# Designing a minibinder against a flavin reductase-like protein

An arginine on one of the target's helices stands out at this site: side chains from two different binder helices converge on it. The target is a flavin reductase-like domain-containing protein from Alphaproteobacteria, and the binder has 68 residues. All structures and effects on binding here are computed, not measured.

Target: MSLFEREFRDCLGRFATGVALITVMDEGAARAMTINSFASVSLDPPLILWSLAKDSHRYDRFLNAQNFAVNILAADQADLSAACARNDDLHANGGQWTLADNGAPLLKDAIARFECRRHAVMPGGDHEIILGEVLNVDRPRDAEALVFVRSGYKQI

Starting binder: SKLAVELDDAEIEARTAYMIEERVDPGMEEGSRLIRKFAKKVYPKGNDADAQAFADLVYEAVEEAARQ

Predicted starting complex, target first:
């Protein structure tokens, strides 16, 4: 890794984020991807975004899904987060889910859920920026959020 | 899917050390994706199951090292 790339990642790590699962249905199976690129975009229309790496082995599955959900993770879901970062089988990773009205999987024990349909796909260098229109929201569990943050100086 | 190649313990160990030294989190999507990309280079005849198995083994090794 170059010195620039390391410094860039360290700087990005100073900006704390939540952690979410993007969930889609594919051939009858719920598929998930762990992300920390979620952001709000607009209230009217209600829009959010996230980023999908072009060299992801899950690229086609998540890019081509017209309907998806964003599932905000609780602090006690770090293992589910790590599992869905590594592979996309939500059920095998221990995620329980139900269908949204738009057919996307909703994680049953997320702290917030956004039922989305794809609004636009925009270029973002080595990622696609996926813009989603939010069709429905809920908060199925009240728990502390899972936070992702990296300190460049803390040696633990 | 079935593994197409034999995963080499030396490559797993070397990649584990790299992830620790570079502070790349294999429990995050970027980290896992980078390990899979490396597996495709080292095992060009490997399939997606091989790359996934390699990434899982590196993840487990990094997590075990963190508990030391």
């Amino acid at each position: 890794m170059s010195l620039f790339e390391r410094e860039f990642r360290d700087c990005l790590g100073r900006f704390a984020t939540g952690v979410a699962l993007i969930t889609v249905m594919d051939e009858g199976a719920a598929r998930a991807m762990t992300i920390n690129s979620f952001a709000s975009v607009s209230l009217d229309p209600p829009l959010i975004l996230w980023s999908l790496a072009k060299d992801s082995h899950r690229y086609d599955r998540f890019l081509n899904a017209q309907n998806f959900a964003v599932n905000i993770l609780a602090a006690d879901q770090a293992d589910l987060s790590a599992a869905c970062a590594r592979n996309d089988d939500l059920h095998a990773n221990g995620g329980q889910w139900t269908l949204a009205d738009n057919g996307a999987p909703l994680l049953k024990d997320a702290i917030a859920r956004f039922e989305c349909r794809r609004h636009a796909v925009m270029p973002g260098g080595d990622h696609e920026i996926i813009l989603g229109e939010v069709l429905n929201v809920d908060r199925p569990r009240d728990a502390e959020a899972l936070v992702f943050v990296r300190s460049g100086y803390k040696q633990i | 899917s079935k593994l197409a190649v034999e995963l080499d313990d030396a490559e797993i160990e070397a990649r584990t050390a790299y992830m620790i030294e570079e502070r790349v989190d294999p429990g995050m999507e970027e980290g896992s994706r980078l390990i899979r990309k490396f597996a495709k280079k080292v095992y060009p005849k490997g399939n997606d199951a091989d790359a996934q198995a390699f990434a899982d083994l590196v993840y487990e090794a990094v997590e075990e090292a963190a508990r030391q």

That arginine is the target's Arg86. Each step mutates the binder and is compared with the working design, the best so far.

## 1. Ala17Arg, Val24Ile, Ser32Ala

Ala17 has no steady target contact, loop residue Val24 grazes target Arg9, and Ser32 in helix 2 hydrogen-bonds to the backbone of target Ala85 beside Arg86. The trio is predicted to be strongly beneficial and is carried forward.

Ile24 rests against target Met1 and Arg9, Ala32 meets Ala85 and Arg86, and Arg17 stays free. Better nonpolar contact may explain the shared gain.

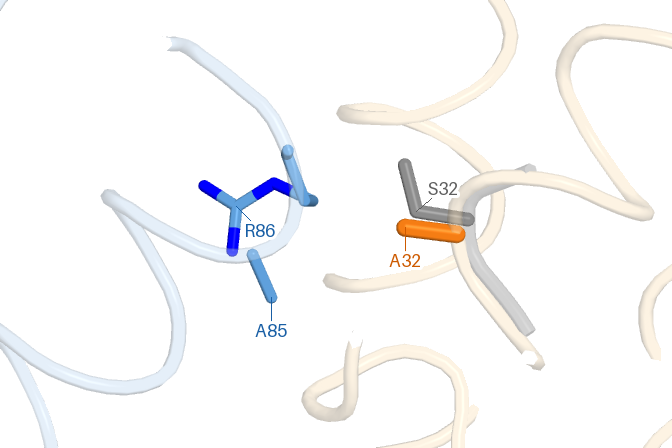
Ser32Ala beside target Ala85 and Arg86, with the old side chain gray, the new one orange and target residues blue. Throughout, dashed lines are the polar contacts of just the one model drawn; a bond that most other predictions lack is treated as absent in the text.

## 2. Glu22Gln, Ile24Leu, Arg33Tyr

Glu22 in helix 1 forms a salt bridge with target Arg6, Ile24 touches Met1 and Arg9, and Arg33 in helix 2 pairs with target Asp55. These mutations are predicted to be strongly deleterious, with no reliable binding pose. Lost charge pairing is a plausible cause.

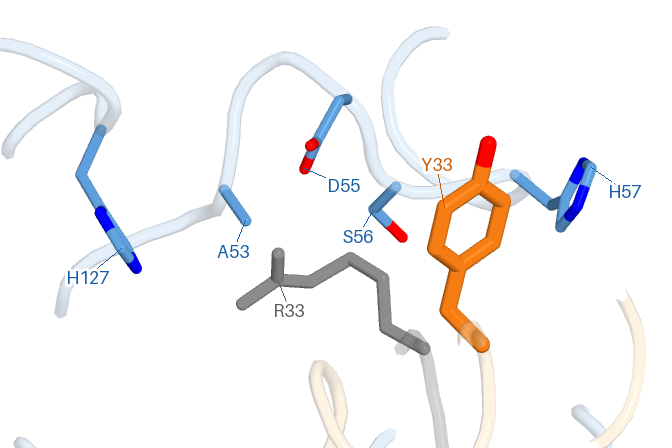
Arg33Tyr near target Ala53, Asp55 and Ser56.

## 3. Ile24Glu, Glu29Arg, Gln52Asn

Ile24 leans on target Met1 and Arg9, Glu29 on Met33, and Gln52 in helix 3 hydrogen-bonds to the target's Arg86 backbone. The set is predicted to be highly deleterious, and the binder cannot be placed confidently. Charging a nonpolar contact or shortening the amide could each contribute.

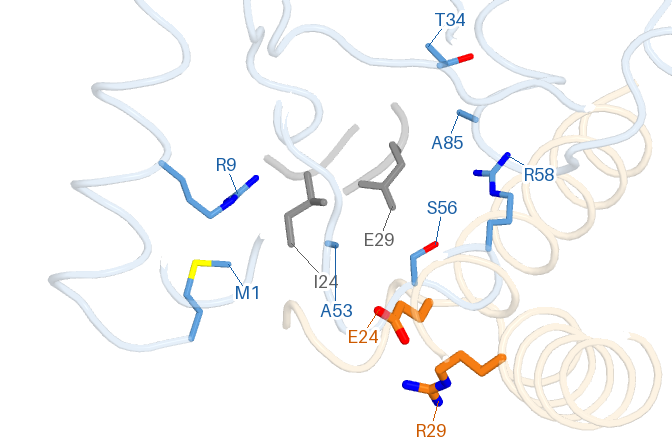
Glu29Arg and Ile24Glu, overlaid on the earlier pose, near target Met1, Arg9 and Arg58.

## 4. Glu21Leu, Arg23Glu, Arg36Gln

Glu21 has no regular partner, loop residue Arg23 pairs with target Asp10, and Arg36 in helix 2 hydrogen-bonds to target His57. A strongly deleterious effect is predicted, leaving the pose uncertain. Glu23 might repel Asp10, though it is not tested alone.

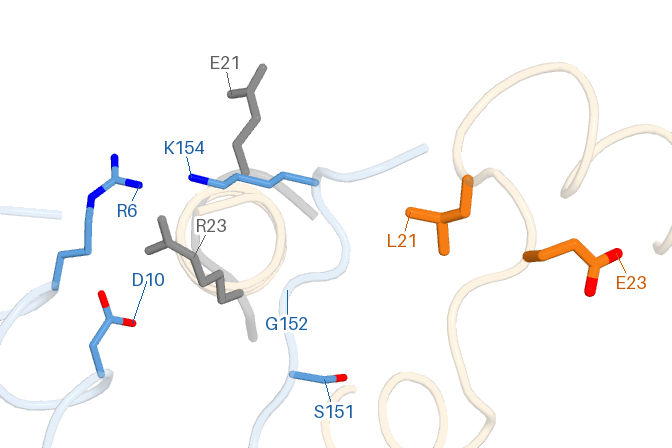
Arg23Glu and Glu21Leu, overlaid on the earlier pose, near target Arg6 and Asp10.

## 5. Glu22Gln, Met28Asp, Ala32Val

Glu22 pairs with target Arg6, loop residue Met28 lies against target Asn36 and Phe148, and Ala32 sits by Ala85 and Arg86. Together the mutations are predicted to be severely deleterious, and no trustworthy complex emerges. Aspartate may suit the aromatic neighbor poorly, and valine may crowd its spot.

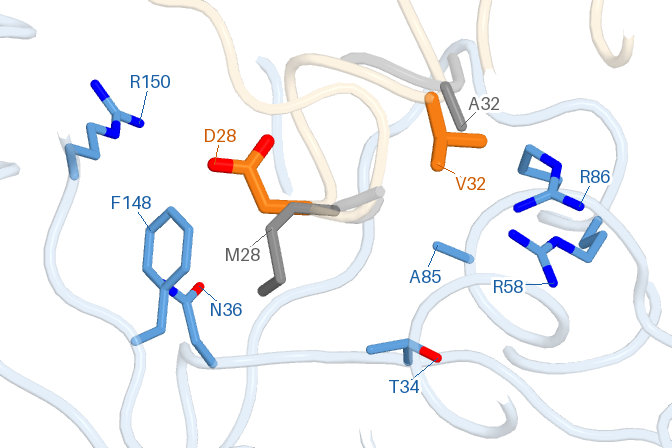
Met28Asp and Ala32Val, overlaid on the earlier pose, near target Ala85 and Phe148.

## 6. Tyr18Lys, Arg36Ser, Gln52Glu

Tyr18 brushes target Met1, while Arg36 and Gln52 hydrogen-bond to target His57 and the Arg86 backbone. This combination is predicted to be strongly deleterious, without a dependable pose. Serine may fall short of His57, and glutamate cannot donate a hydrogen bond as glutamine can.

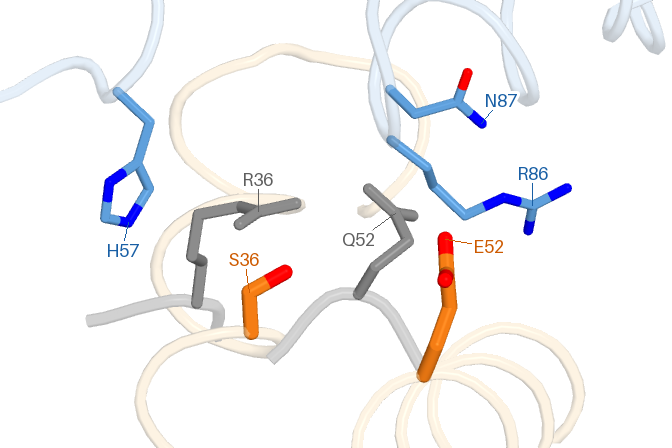
Gln52Glu and Arg36Ser near target His57 and Arg86.

## 7. Ile20Arg

Ile20 in helix 1 rests on target Tyr153. Arginine here is predicted to be highly deleterious by itself, and the binder's placement becomes uncertain. The ring probably favors a compact, nonpolar neighbor.

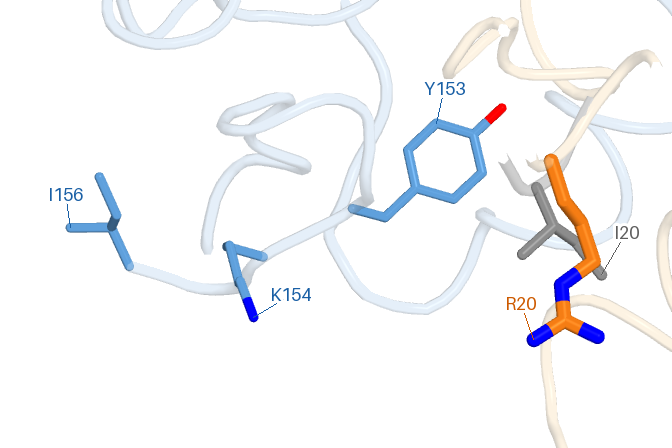
Ile20Arg beside target Tyr153.

## 8. Lys2Glu, Arg15Met, Glu63Gln

None of these residues touches the target consistently. The mutations are predicted to be beneficial and join the working design.

The new side chains also lack steady contacts, although binder Met28 now reaches target Thr34. The contacts offer little explanation.

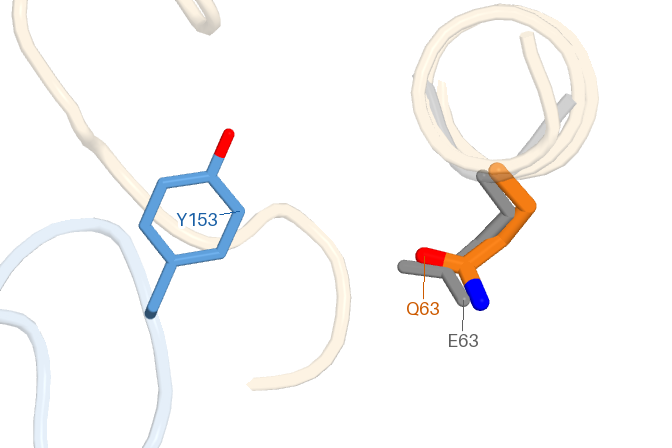
Glu63Gln, shown with target Tyr153.

## 9. Glu22Asp, Gln52Arg, Tyr59Glu

Glu22 pairs with target Arg6, Gln52 meets target Arg86 and Asn87, and Tyr59 in helix 3 covers target Ala82 and Arg86. The predicted effect is strongly deleterious, with no credible pose. A shorter acid, an added positive charge or the missing ring could be responsible.

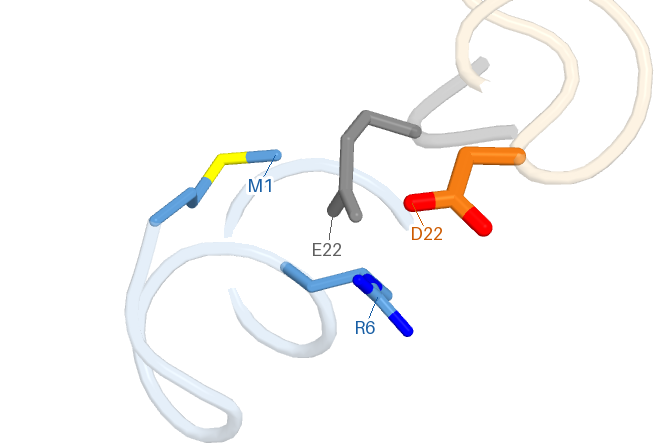
Glu22Asp near target Met1 and Arg6.

## 10. Tyr59Glu

Now only Tyr59, lying over target Ala82 and Arg86, changes. Even alone, the mutation is predicted to be severely deleterious, and the pose is again unreliable. This could account for step 9: broad ring contact apparently matters more than offering Arg86 another acid.

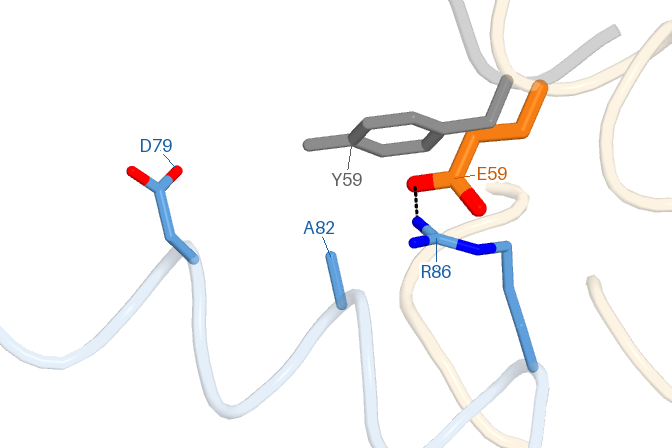
Tyr59Glu near target Asp79, Ala82 and Arg86.

## 11. Arg33Glu

Arg33 runs along target Ala53, Asp55 and Ser56, forming a salt bridge with Asp55. Reversing its charge is predicted to be strongly deleterious.

Glu33 instead touches target Ser56 and hydrogen-bonds to His57, and neighboring contacts shift. These apparently cannot replace the salt bridge, whose loss also fits step 2.

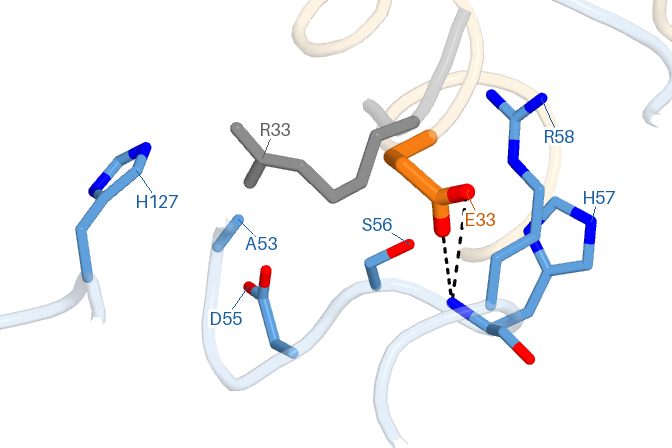
Arg33Glu near target Asp55, Ser56 and His57.

## 12. Tyr18Lys

Tyr18 makes only glancing contact with target Met1. Lysine is predicted to be neutral and is not kept.

Lys18 has no steady partner, and binder Glu22 loses its salt bridge to target Arg6, so that pair may be dispensable. Step 6's loss probably comes from its other mutations.

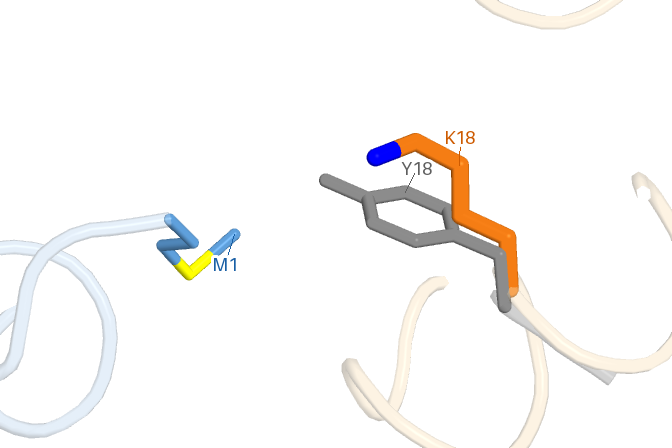
Tyr18Lys near target Met1.

## 13. Tyr18Leu, Met28Tyr, Arg33Phe

Tyr18 skims target Met1, Met28 contacts target Thr34, Asn36 and Phe148, and Arg33 pairs with Asp55. The three are predicted to be highly deleterious, giving no convincing complex. Removing Arg33's charge is again suspect, though a rigid ring at 28 may also fit badly.

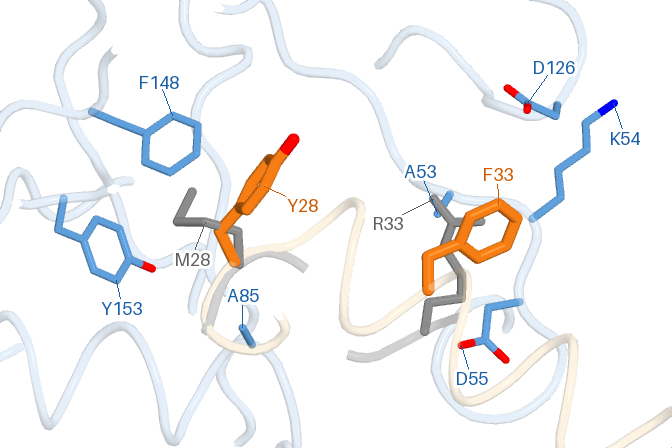
Met28Tyr and Arg33Phe near target Asp55 and Phe148.

## 14. Ala55Val

Binder Ala55 in helix 3 only just reaches target Arg86. Valine is predicted to be beneficial and enters the working design.

Val55 settles against Arg86, and binder Arg36 gains a hydrogen bond to its backbone, while the binder's contacts with target Thr34 and Ala85 lapse. The extra bulk probably fills a gap.

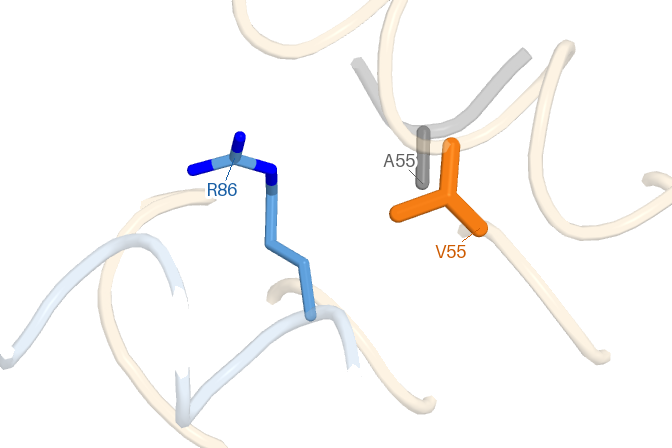
Ala55Val beside target Arg86.

## 15. Glu6Pro, Arg36Trp, Phe38Tyr

Binder Glu6 and Phe38 have no steady target contacts, while Arg36 hydrogen-bonds to target His57 and the Arg86 backbone. The group is predicted to be beneficial and is carried forward.

Trp36 lies against His57 without those hydrogen bonds, and Pro6 and Tyr38 remain unpaired. A large side chain may be what His57 favors, consistent with the losses involving glutamine and serine, but tryptophan's share is unknown.

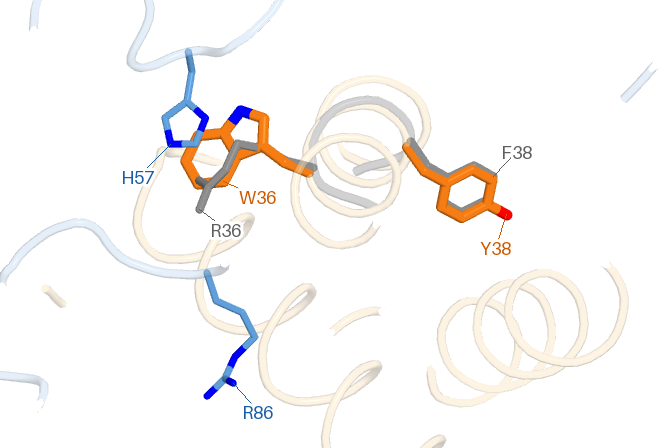
Arg36Trp and Phe38Tyr, with target His57 and Arg86.

## 16. Glu22Ser, Glu30Ala, Gln52Arg

Glu22 pairs with target Arg6, Glu30 in helix 2 pairs with target Arg9 and Arg150, and Gln52 hydrogen-bonds to the Arg86 backbone. The changes are predicted to be deleterious.

Ser22 makes a backbone hydrogen bond to Arg9, Ala30 loses contact, and Arg52 touches only target Asn87. The vanished polar links probably explain the decline.

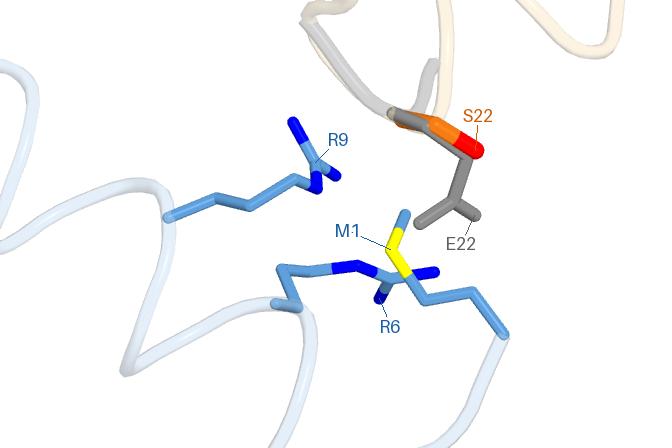
Glu22Ser near target Met1, Arg6 and Arg9.

## 17. Ile24Met

Ile24 sits against target Met1 and Arg9. A neutral effect is predicted, so isoleucine stays.

Met24 retains only the Arg9 contact, suggesting some latitude among nonpolar side chains here.

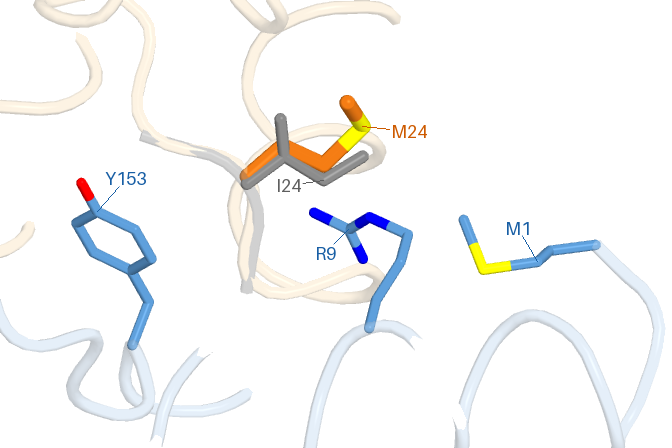
Ile24Met near target Met1 and Arg9.

## What the predictions favor

The best design combines steps 1, 8, 14 and 15. It is predicted to be far better than the start, with a confidently modelled interface.

Final binder: SELAVPLDDAEIEAMTRYMIEERIDPGMEEGARLIWKYAKKVYPKGNDADAQAFVDLVYEAVQEAARQ

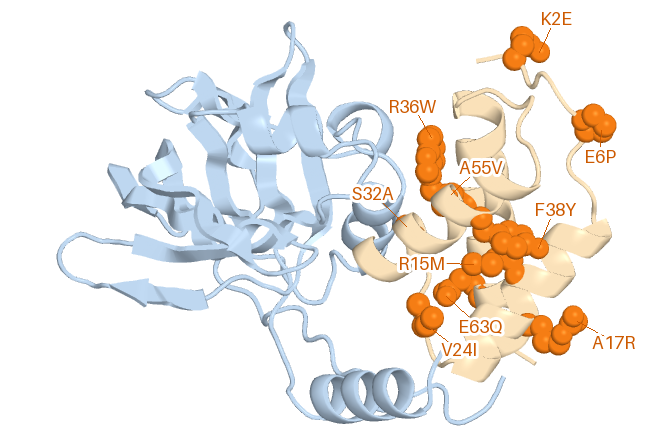
The final complex, with the target pale blue, the binder pale orange and side chains changed from the start as orange spheres.

Around target Arg86, the predictions favor close nonpolar contact from binder Tyr59 and Val55, accompanied by Ala32, Gln52's hydrogen bond and Asp56's salt bridge. Target Asp55 calls for a positive partner, supplied by Arg33 with Lys37 alongside, and target Tyr153 appears to prefer a nonpolar residue at 20.

Support is less direct for a nonpolar residue at binder position 24, Met28 by target Phe148, a large side chain at 36 by His57, and the charge pairs of Arg23 with target Asp10 and Glu30 with target Arg9 and Arg150. The clearest things to avoid are arginine at binder position 20 and glutamate at 33 or 59, each predicted to be strongly deleterious on its own.